Target: bacterial thioredoxin

Target sequence: MFFLRNSIKYLVYLTSLLLFITNHSLSQPIKDLPFKNIVVHEVPKEIIGEEFLDFSGKKLKFNKFDHQINLINFWSTWCVPCKEEMPSIDKLVDVMGKDKVKIFAIDLEKINKKKTDKFFTDLKIKNFSTYYDPEYVLANKIGLRGLPTTLIVNRNGKEIARVIGSIDFADEKFISWLRNL

Starting minibinder: MSEGGDDEEVEVTVKVKNDKVYKELMRKGYLSLEPPKYNKKTKELTVTMNIKRGDADDARRIARK

Predicted structure:
Amino acid sequence: MFFLRNSIKYLVYLTSLLLFITNHSLSQPIKDLPFKNIVVHEVPKEIIGEEFLDFSGKKLKFNKFDHQINLINFWSTWCVPCKEEMPSIDKLVDVMGKDKVKIFAIDLEKINKKKTDKFFTDLKIKNFSTYYDPEYVLANKIGLRGLPTTLIVNRNGKEIARVIGSIDFADEKFISWLRNL
Amino acid sequence: MSEGGDDEEVEVTVKVKNDKVYKELMRKGYLSLEPPKYNKKTKELTVTMNIKRGDADDARRIARK
Repeated sequence: MFFLRNSIKYLVYLTSLLLFITNHSLSQPIKDLPFKNIVVHEVPKEIIGEEFLDFSGKKLKFNKFDHQINLINFWSTWCVPCKEEMPSIDKLVDVMGKDKVKIFAIDLEKINKKKTDKFFTDLKIKNFSTYYDPEYVLANKIGLRGLPTTLIVNRNGKEIARVIGSIDFADEKFISWLRNL
Repeated sequence: MSEGGDDEEVEVTVKVKNDKVYKELMRKGYLSLEPPKYNKKTKELTVTMNIKRGDADDARRIARK
């Protein structure tokens, strides 16, 4: 009798602890942000199905995400802070590996492949290229307010956070934070 | 009655005397969706930002530098 009653008591404690740990992990806010300009969404936002363009003007969609971390970076060639941060995005890919992180750079300008290729070549960007959103279709749907802005999207196609303004994407605290998402 | 006012995003347009002041606005996170417009006569930049209403006075203060 006492042994069985004690075993039930510990089982209740273990199940309560498991539920608490499970809820804590699932609902735990991403605390101790590496930069003040990171906004973590209380409710992740769906990105699947949203449209953008390639250099030829062909419509593309975010159909699925094969990487654990996907960065959707909104930029323009006239944007000084975009130019300043973009080499650090390239270095982030070098550090994390192309199999772990995918970059979708989205230029808001009228499509001009020669102009954007020169921009990337001048900055020695080697790990990604740019797409386009000249009609602001994607920009309007995600509520874009300024450049640069980077959406952080998980494998399930959910935007879990965004970076408003420029950061050093190669910062070790930021990379560690990304790996723990 | 007073709720939401300071956190509402508003469009703020300012004139700044040079690139240094423009870059200071950008460093504060007062960001734009369009390029600054240069006026050759006044040598000023016109900058349009999308910022919180509560930040508008700070943005205008920086712009006057």

All structures and effects described here come from comparing computed models, and none has been measured.

## Round 1: L33E

Binder L33 lies in a loop, where it packs against target L144, R145, G146 and L147 and makes a backbone hydrogen bond to Y136. With glutamate here, predicted affinity falls sharply, and the starting design remains the running best.

The variant has no reliable docked position. The likely reason is that a charged carboxylate is costly to bury against the largely nonpolar surface that leucine covers, even with target R145 nearby.

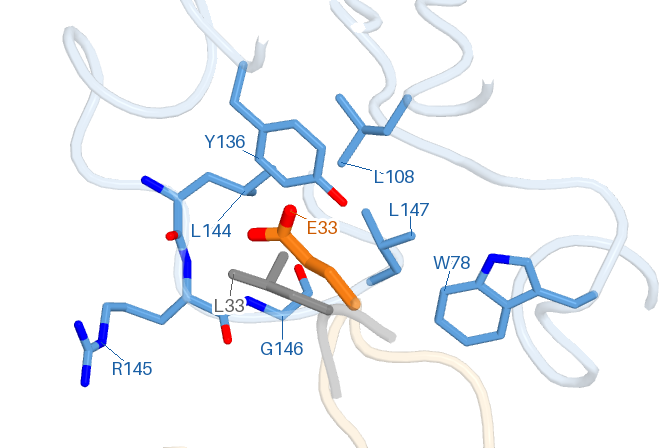
L33E, laid onto the earlier design's pose, with the old side chain in gray, the new one in orange and target residues, including Y136 and L144 to L147, in blue. The close-ups each come from a single predicted structure, whose polar contacts are dashed; some don't hold up in repeat predictions, and the text doesn't count them.

## Round 2: L31Y

In the same binder loop, L31 rests on target G146, I164 and G165. The calculation strongly disfavors tyrosine, and the replacement is dropped.

The model cannot place this variant with confidence. Glycines have no side chain, so L31 lies close to the target's backbone, where there may be too little room for a rigid aromatic ring.

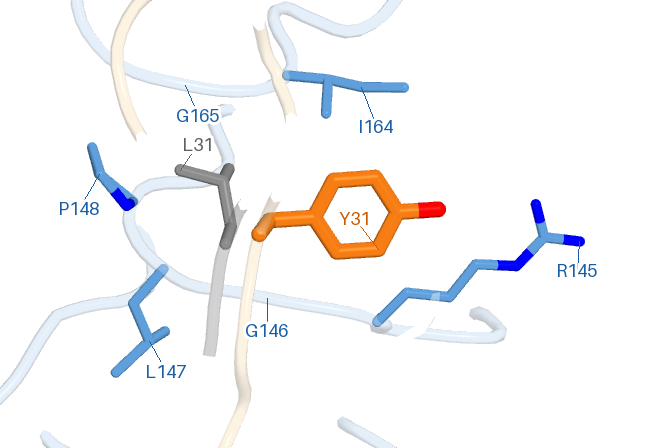
L31Y beside target G146, I164 and G165.

## Round 3: L31Q

Glutamine now replaces binder L31, the leucine that covers target G146, I164 and G165. Predicted affinity is essentially unchanged, so the running best keeps leucine.

Q31 still packs on G146 and I164, gives up G165, and hydrogen bonds to the backbone of target L147 and P148. Glutamine is neutral and close to leucine in size, and its new polar bonds plausibly make up for the nonpolar packing it loses.

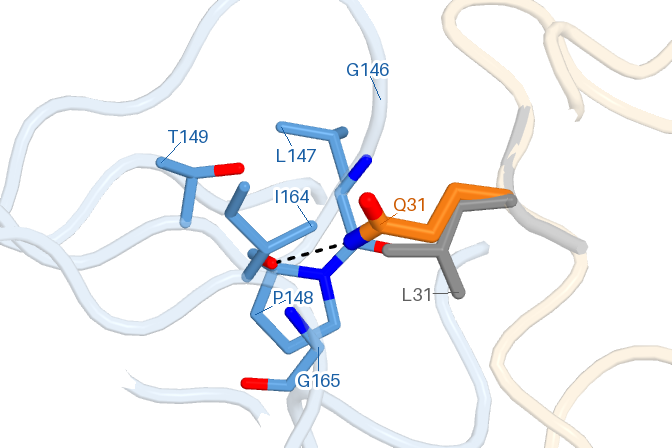
L31Q with target G146, L147, P148, I164 and G165.

## Round 4: P36Q

Binder P36, further along the loop, only grazes target W78. The predicted effect of glutamine is strongly negative, and proline stays.

No trustworthy complex emerges, which the loss of so slight a contact does not explain. Proline restricts the backbone, so it may be holding the neighboring loop residues in a shape that fits the target.

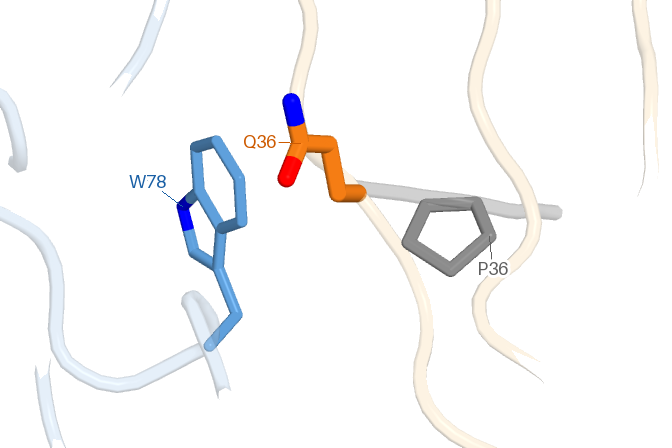
P36Q near target W78.

## Round 5: L31K

This round puts lysine in place of binder L31, over target G146, I164 and G165. Predicted affinity drops steeply, and the running best is unchanged.

The binder's placement becomes uncertain. Since glutamine is tolerated, polarity alone is unlikely to be the problem. Lysine is longer and carries a positive charge, which may sit poorly in a close-fitting site near target R145.

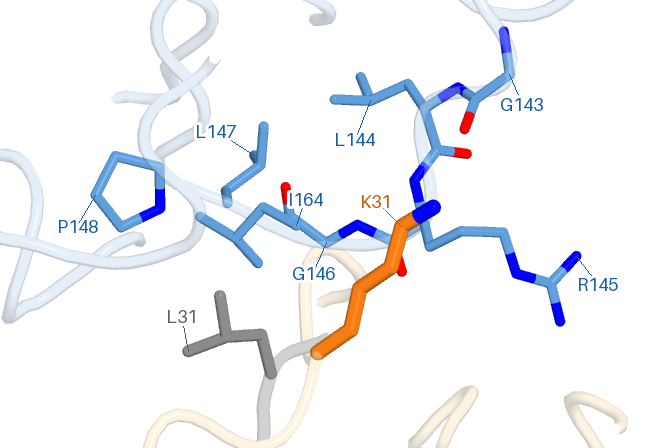
L31K, laid onto the earlier design's pose, with target G143 to P148 and I164.

## Round 6: P35M

The ring of binder P35, in the loop, packs against target W78. Methionine is disfavored by the calculation and is not kept.

The model gives no dependable arrangement for the pair. Proline often stacks well on tryptophan, and methionine, though also nonpolar, probably supplies neither that compact ring nor the same backbone stiffness.

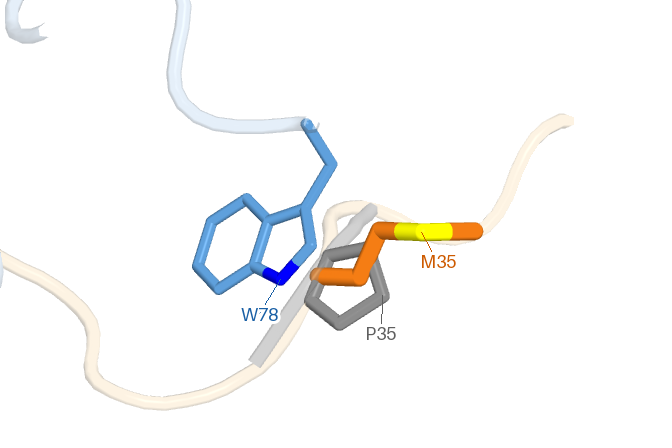
P35M next to target W78.

## Round 7: E34Y

Binder E34, another loop residue, makes only marginal contact with target W78. With tyrosine, predicted affinity rises, and E34Y becomes the running best.

Y34 packs on target Y136, and binder L33 now packs on Y136 as well. The gain probably comes from trading a little-used charged side chain for a ring that can lie against an aromatic partner.

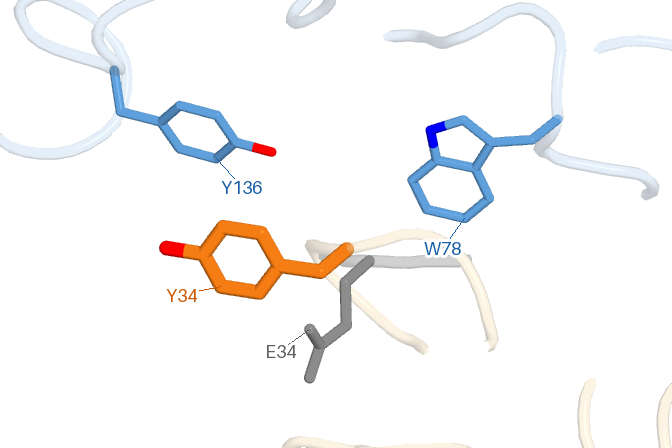
E34Y with target W78 and Y136.

## Round 8: Y22F

In the running best, Y22 on the binder's first helix just brushes target W78 and V80. The predicted effect of phenylalanine is positive, and the running best becomes Y22F+E34Y.

F22 packs on W78, and binder M26, a helical turn away, gains contacts with target W78 and C79. Only a hydroxyl has been removed. Its absence may let the ring, and the helix with it, settle closer to this nonpolar patch.

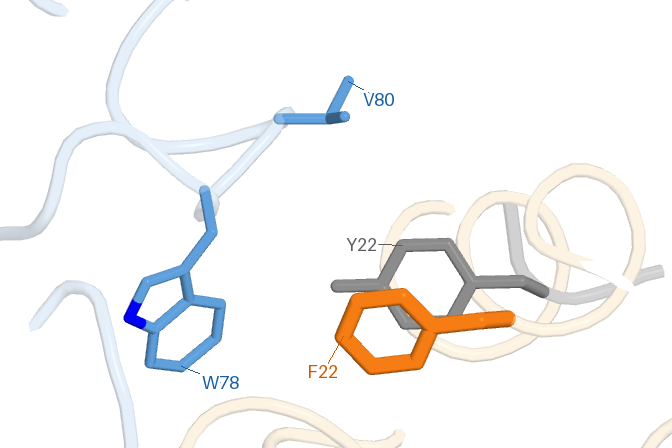
Y22F with target W78 and V80.

## Round 9: R27N

Binder R27, on the same helix, forms a salt bridge with target E84. Predicted affinity falls with asparagine, so arginine is retained.

N27 hardly reaches E84. It is both shorter and uncharged, and the loss of the ion pair is the likely cost.

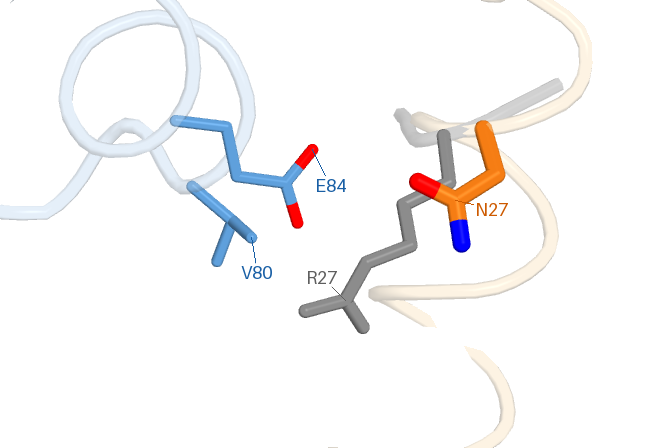
R27N with target V80 and E84.

## Round 10: L31F

Binder L31 now packs on target L147 as well as G146, I164 and G165. Phenylalanine in its place is heavily disfavored by the calculation, and the running best stands.

F31 keeps G146, I164 and G165 but loses L147, while neighboring binder S32 loses its packing on target W78. This suggests that the ring nudges the loop out of position. Together with L31Y, it points to aromatic bulk as the difficulty, with or without a hydroxyl.

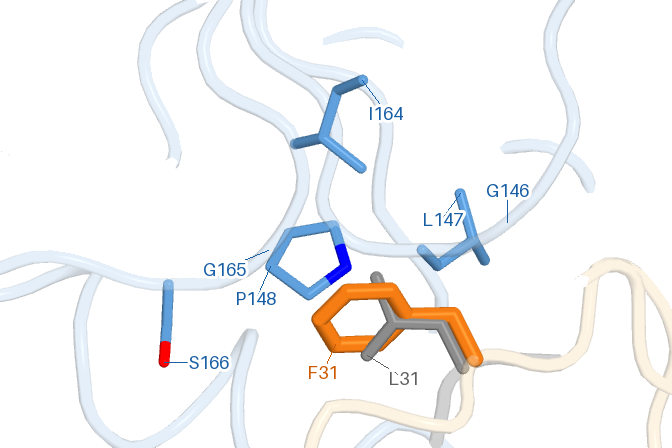
L31F with target G146, L147, I164 and G165.

## Round 11: S32V

Binder S32 packs on target W78, and its backbone hydrogen bonds to the backbone of target L147. The calculation favors valine, making Y22F+S32V+E34Y the running best.

V32 keeps both interactions. Elsewhere, binder M26 gains packing on target V80, and binder L31 loses its contact with L147. Valine probably offers tryptophan a better nonpolar surface than serine does, and its branched side chain suits the extended conformation typical of backbone pairing.

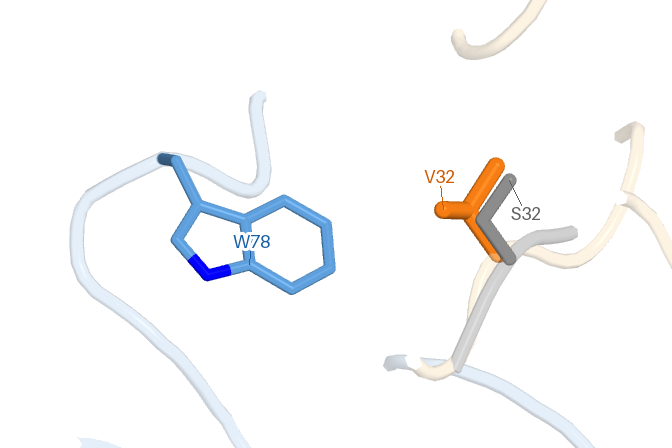
S32V against target W78.

## Round 12: E9Q

Binder E9, on the first strand, forms a salt bridge with target R145. The predicted effect of glutamine is neutral, and the running best keeps glutamate.

Q9 makes little contact with R145, but binder N50 gains packing on that arginine. Either this compensates, or the salt bridge contributes little to begin with, as is common for ion pairs exposed to water.

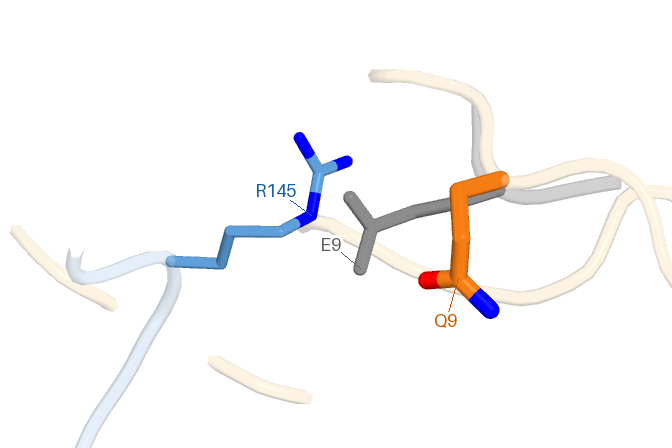
E9Q near target R145.

## Round 13: R27M

Binder R27, on the helix, packs on target V80 in addition to pairing with E84. With methionine, predicted affinity falls a long way, and the replacement is discarded.

The variant cannot be docked with confidence. Methionine preserves much of arginine's length and nonpolar character but has no charge. As asparagine is also disfavored, the positive group facing E84 appears to be what matters.

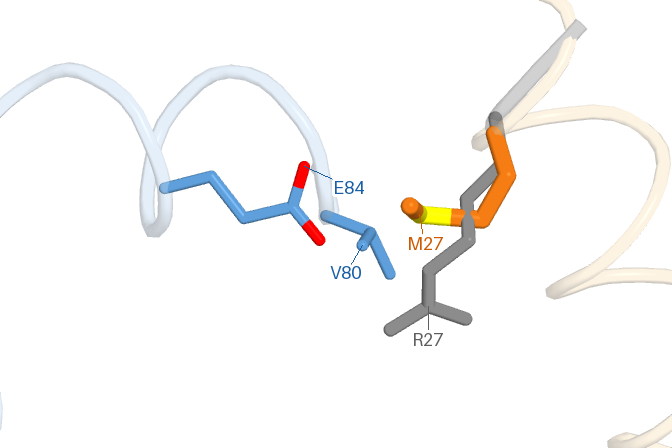
R27M, laid onto the earlier design's pose, with target V80 and E84.

## Round 14: Y34W

Binder Y34, in the loop, packs against target Y136. Tryptophan has a large negative predicted effect, so tyrosine stays.

No well-defined binding position is found. The benefit of tyrosine over glutamate evidently does not extend to every aromatic residue, perhaps because the wider double ring cannot fit beside Y136 without disturbing the loop.

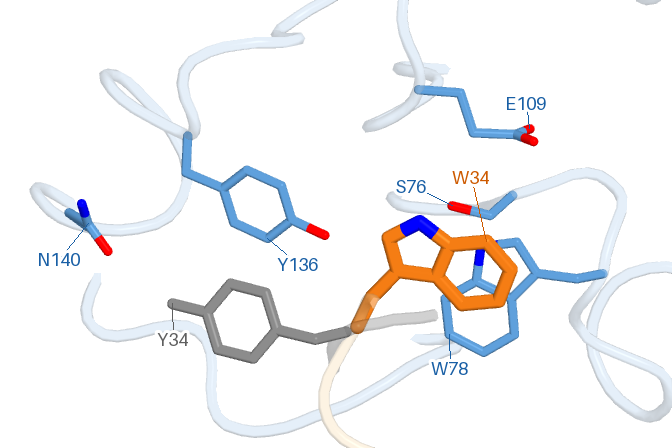
Y34W, laid onto the earlier design's pose, with target W78, Y136 and N140.

## Round 15: V32P

Binder V32 lies against target W78 and shares a backbone hydrogen bond with target L147. Proline is strongly disfavored by the calculation, and valine is kept.

P32 retains both contacts, binder P36 gains packing on W78, and binder N50 gains packing and a backbone-to-backbone hydrogen bond with target R145. The helix loses ground, however: F22 comes off target W78, and K23 and M26 come off target V80. Proline's constrained backbone may tilt the binder, so that the new contacts come at the expense of more valuable ones.

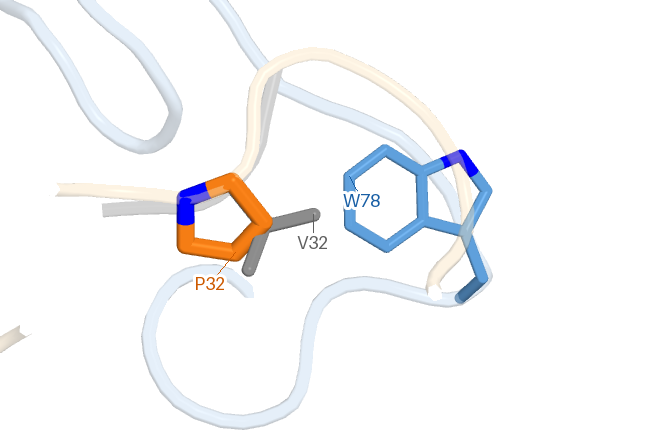
V32P against target W78.

## The best design

The overall best carries Y22F+S32V+E34Y. Its predicted affinity is far above that of the starting design, and its interface is modelled with confidence.

Final sequence: MSEGGDDEEVEVTVKVKNDKVFKELMRKGYLVLYPPKYNKKTKELTVTMNIKRGDADDARRIARK

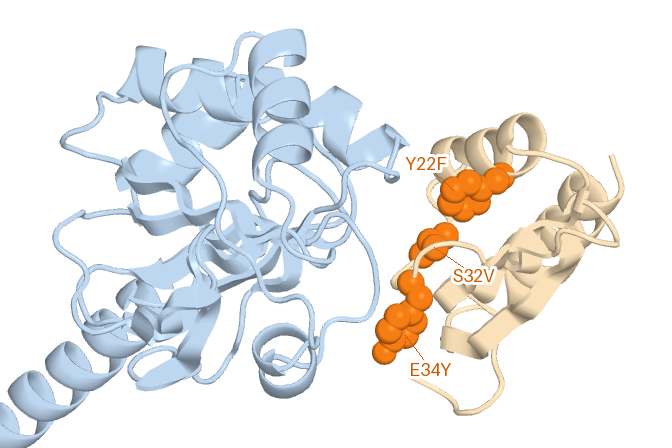
The whole final complex, with the target in pale blue, the binder in pale orange and the side chains that differ from the start as orange spheres.

## What this target wants from a binder

The predictions favor nonpolar cover for target W78 and the adjoining C79, V80 and P81. Binder F22, M26, V32 and P35 all pack on W78, and M26 spans the whole patch, with K23 and R27 also resting on V80. Phenylalanine is preferred to tyrosine at binder position 22, and valine to serine or proline at 32.

They also favor a binder loop fitted closely along target L144 to L147 and Y136, with backbone hydrogen bonds from positions 32 and 33. Position 33 suits leucine rather than glutamate, and 34 suits tyrosine rather than glutamate or tryptophan. Position 31, against target I164, takes a medium-sized neutral side chain, either leucine or glutamine.

Of the salt bridges, binder R27 with target E84 is the one the calculation favors keeping. Binder E9 can become glutamine at no clear predicted cost, and binder N50, which hydrogen bonds to the same target R145, is untested. The changes to avoid, according to the predictions, are an aromatic ring or lysine at 31, proline at 32, a negative charge at 33, extra bulk at 34, and loss of the arginine at 27 or the prolines at 35 and 36.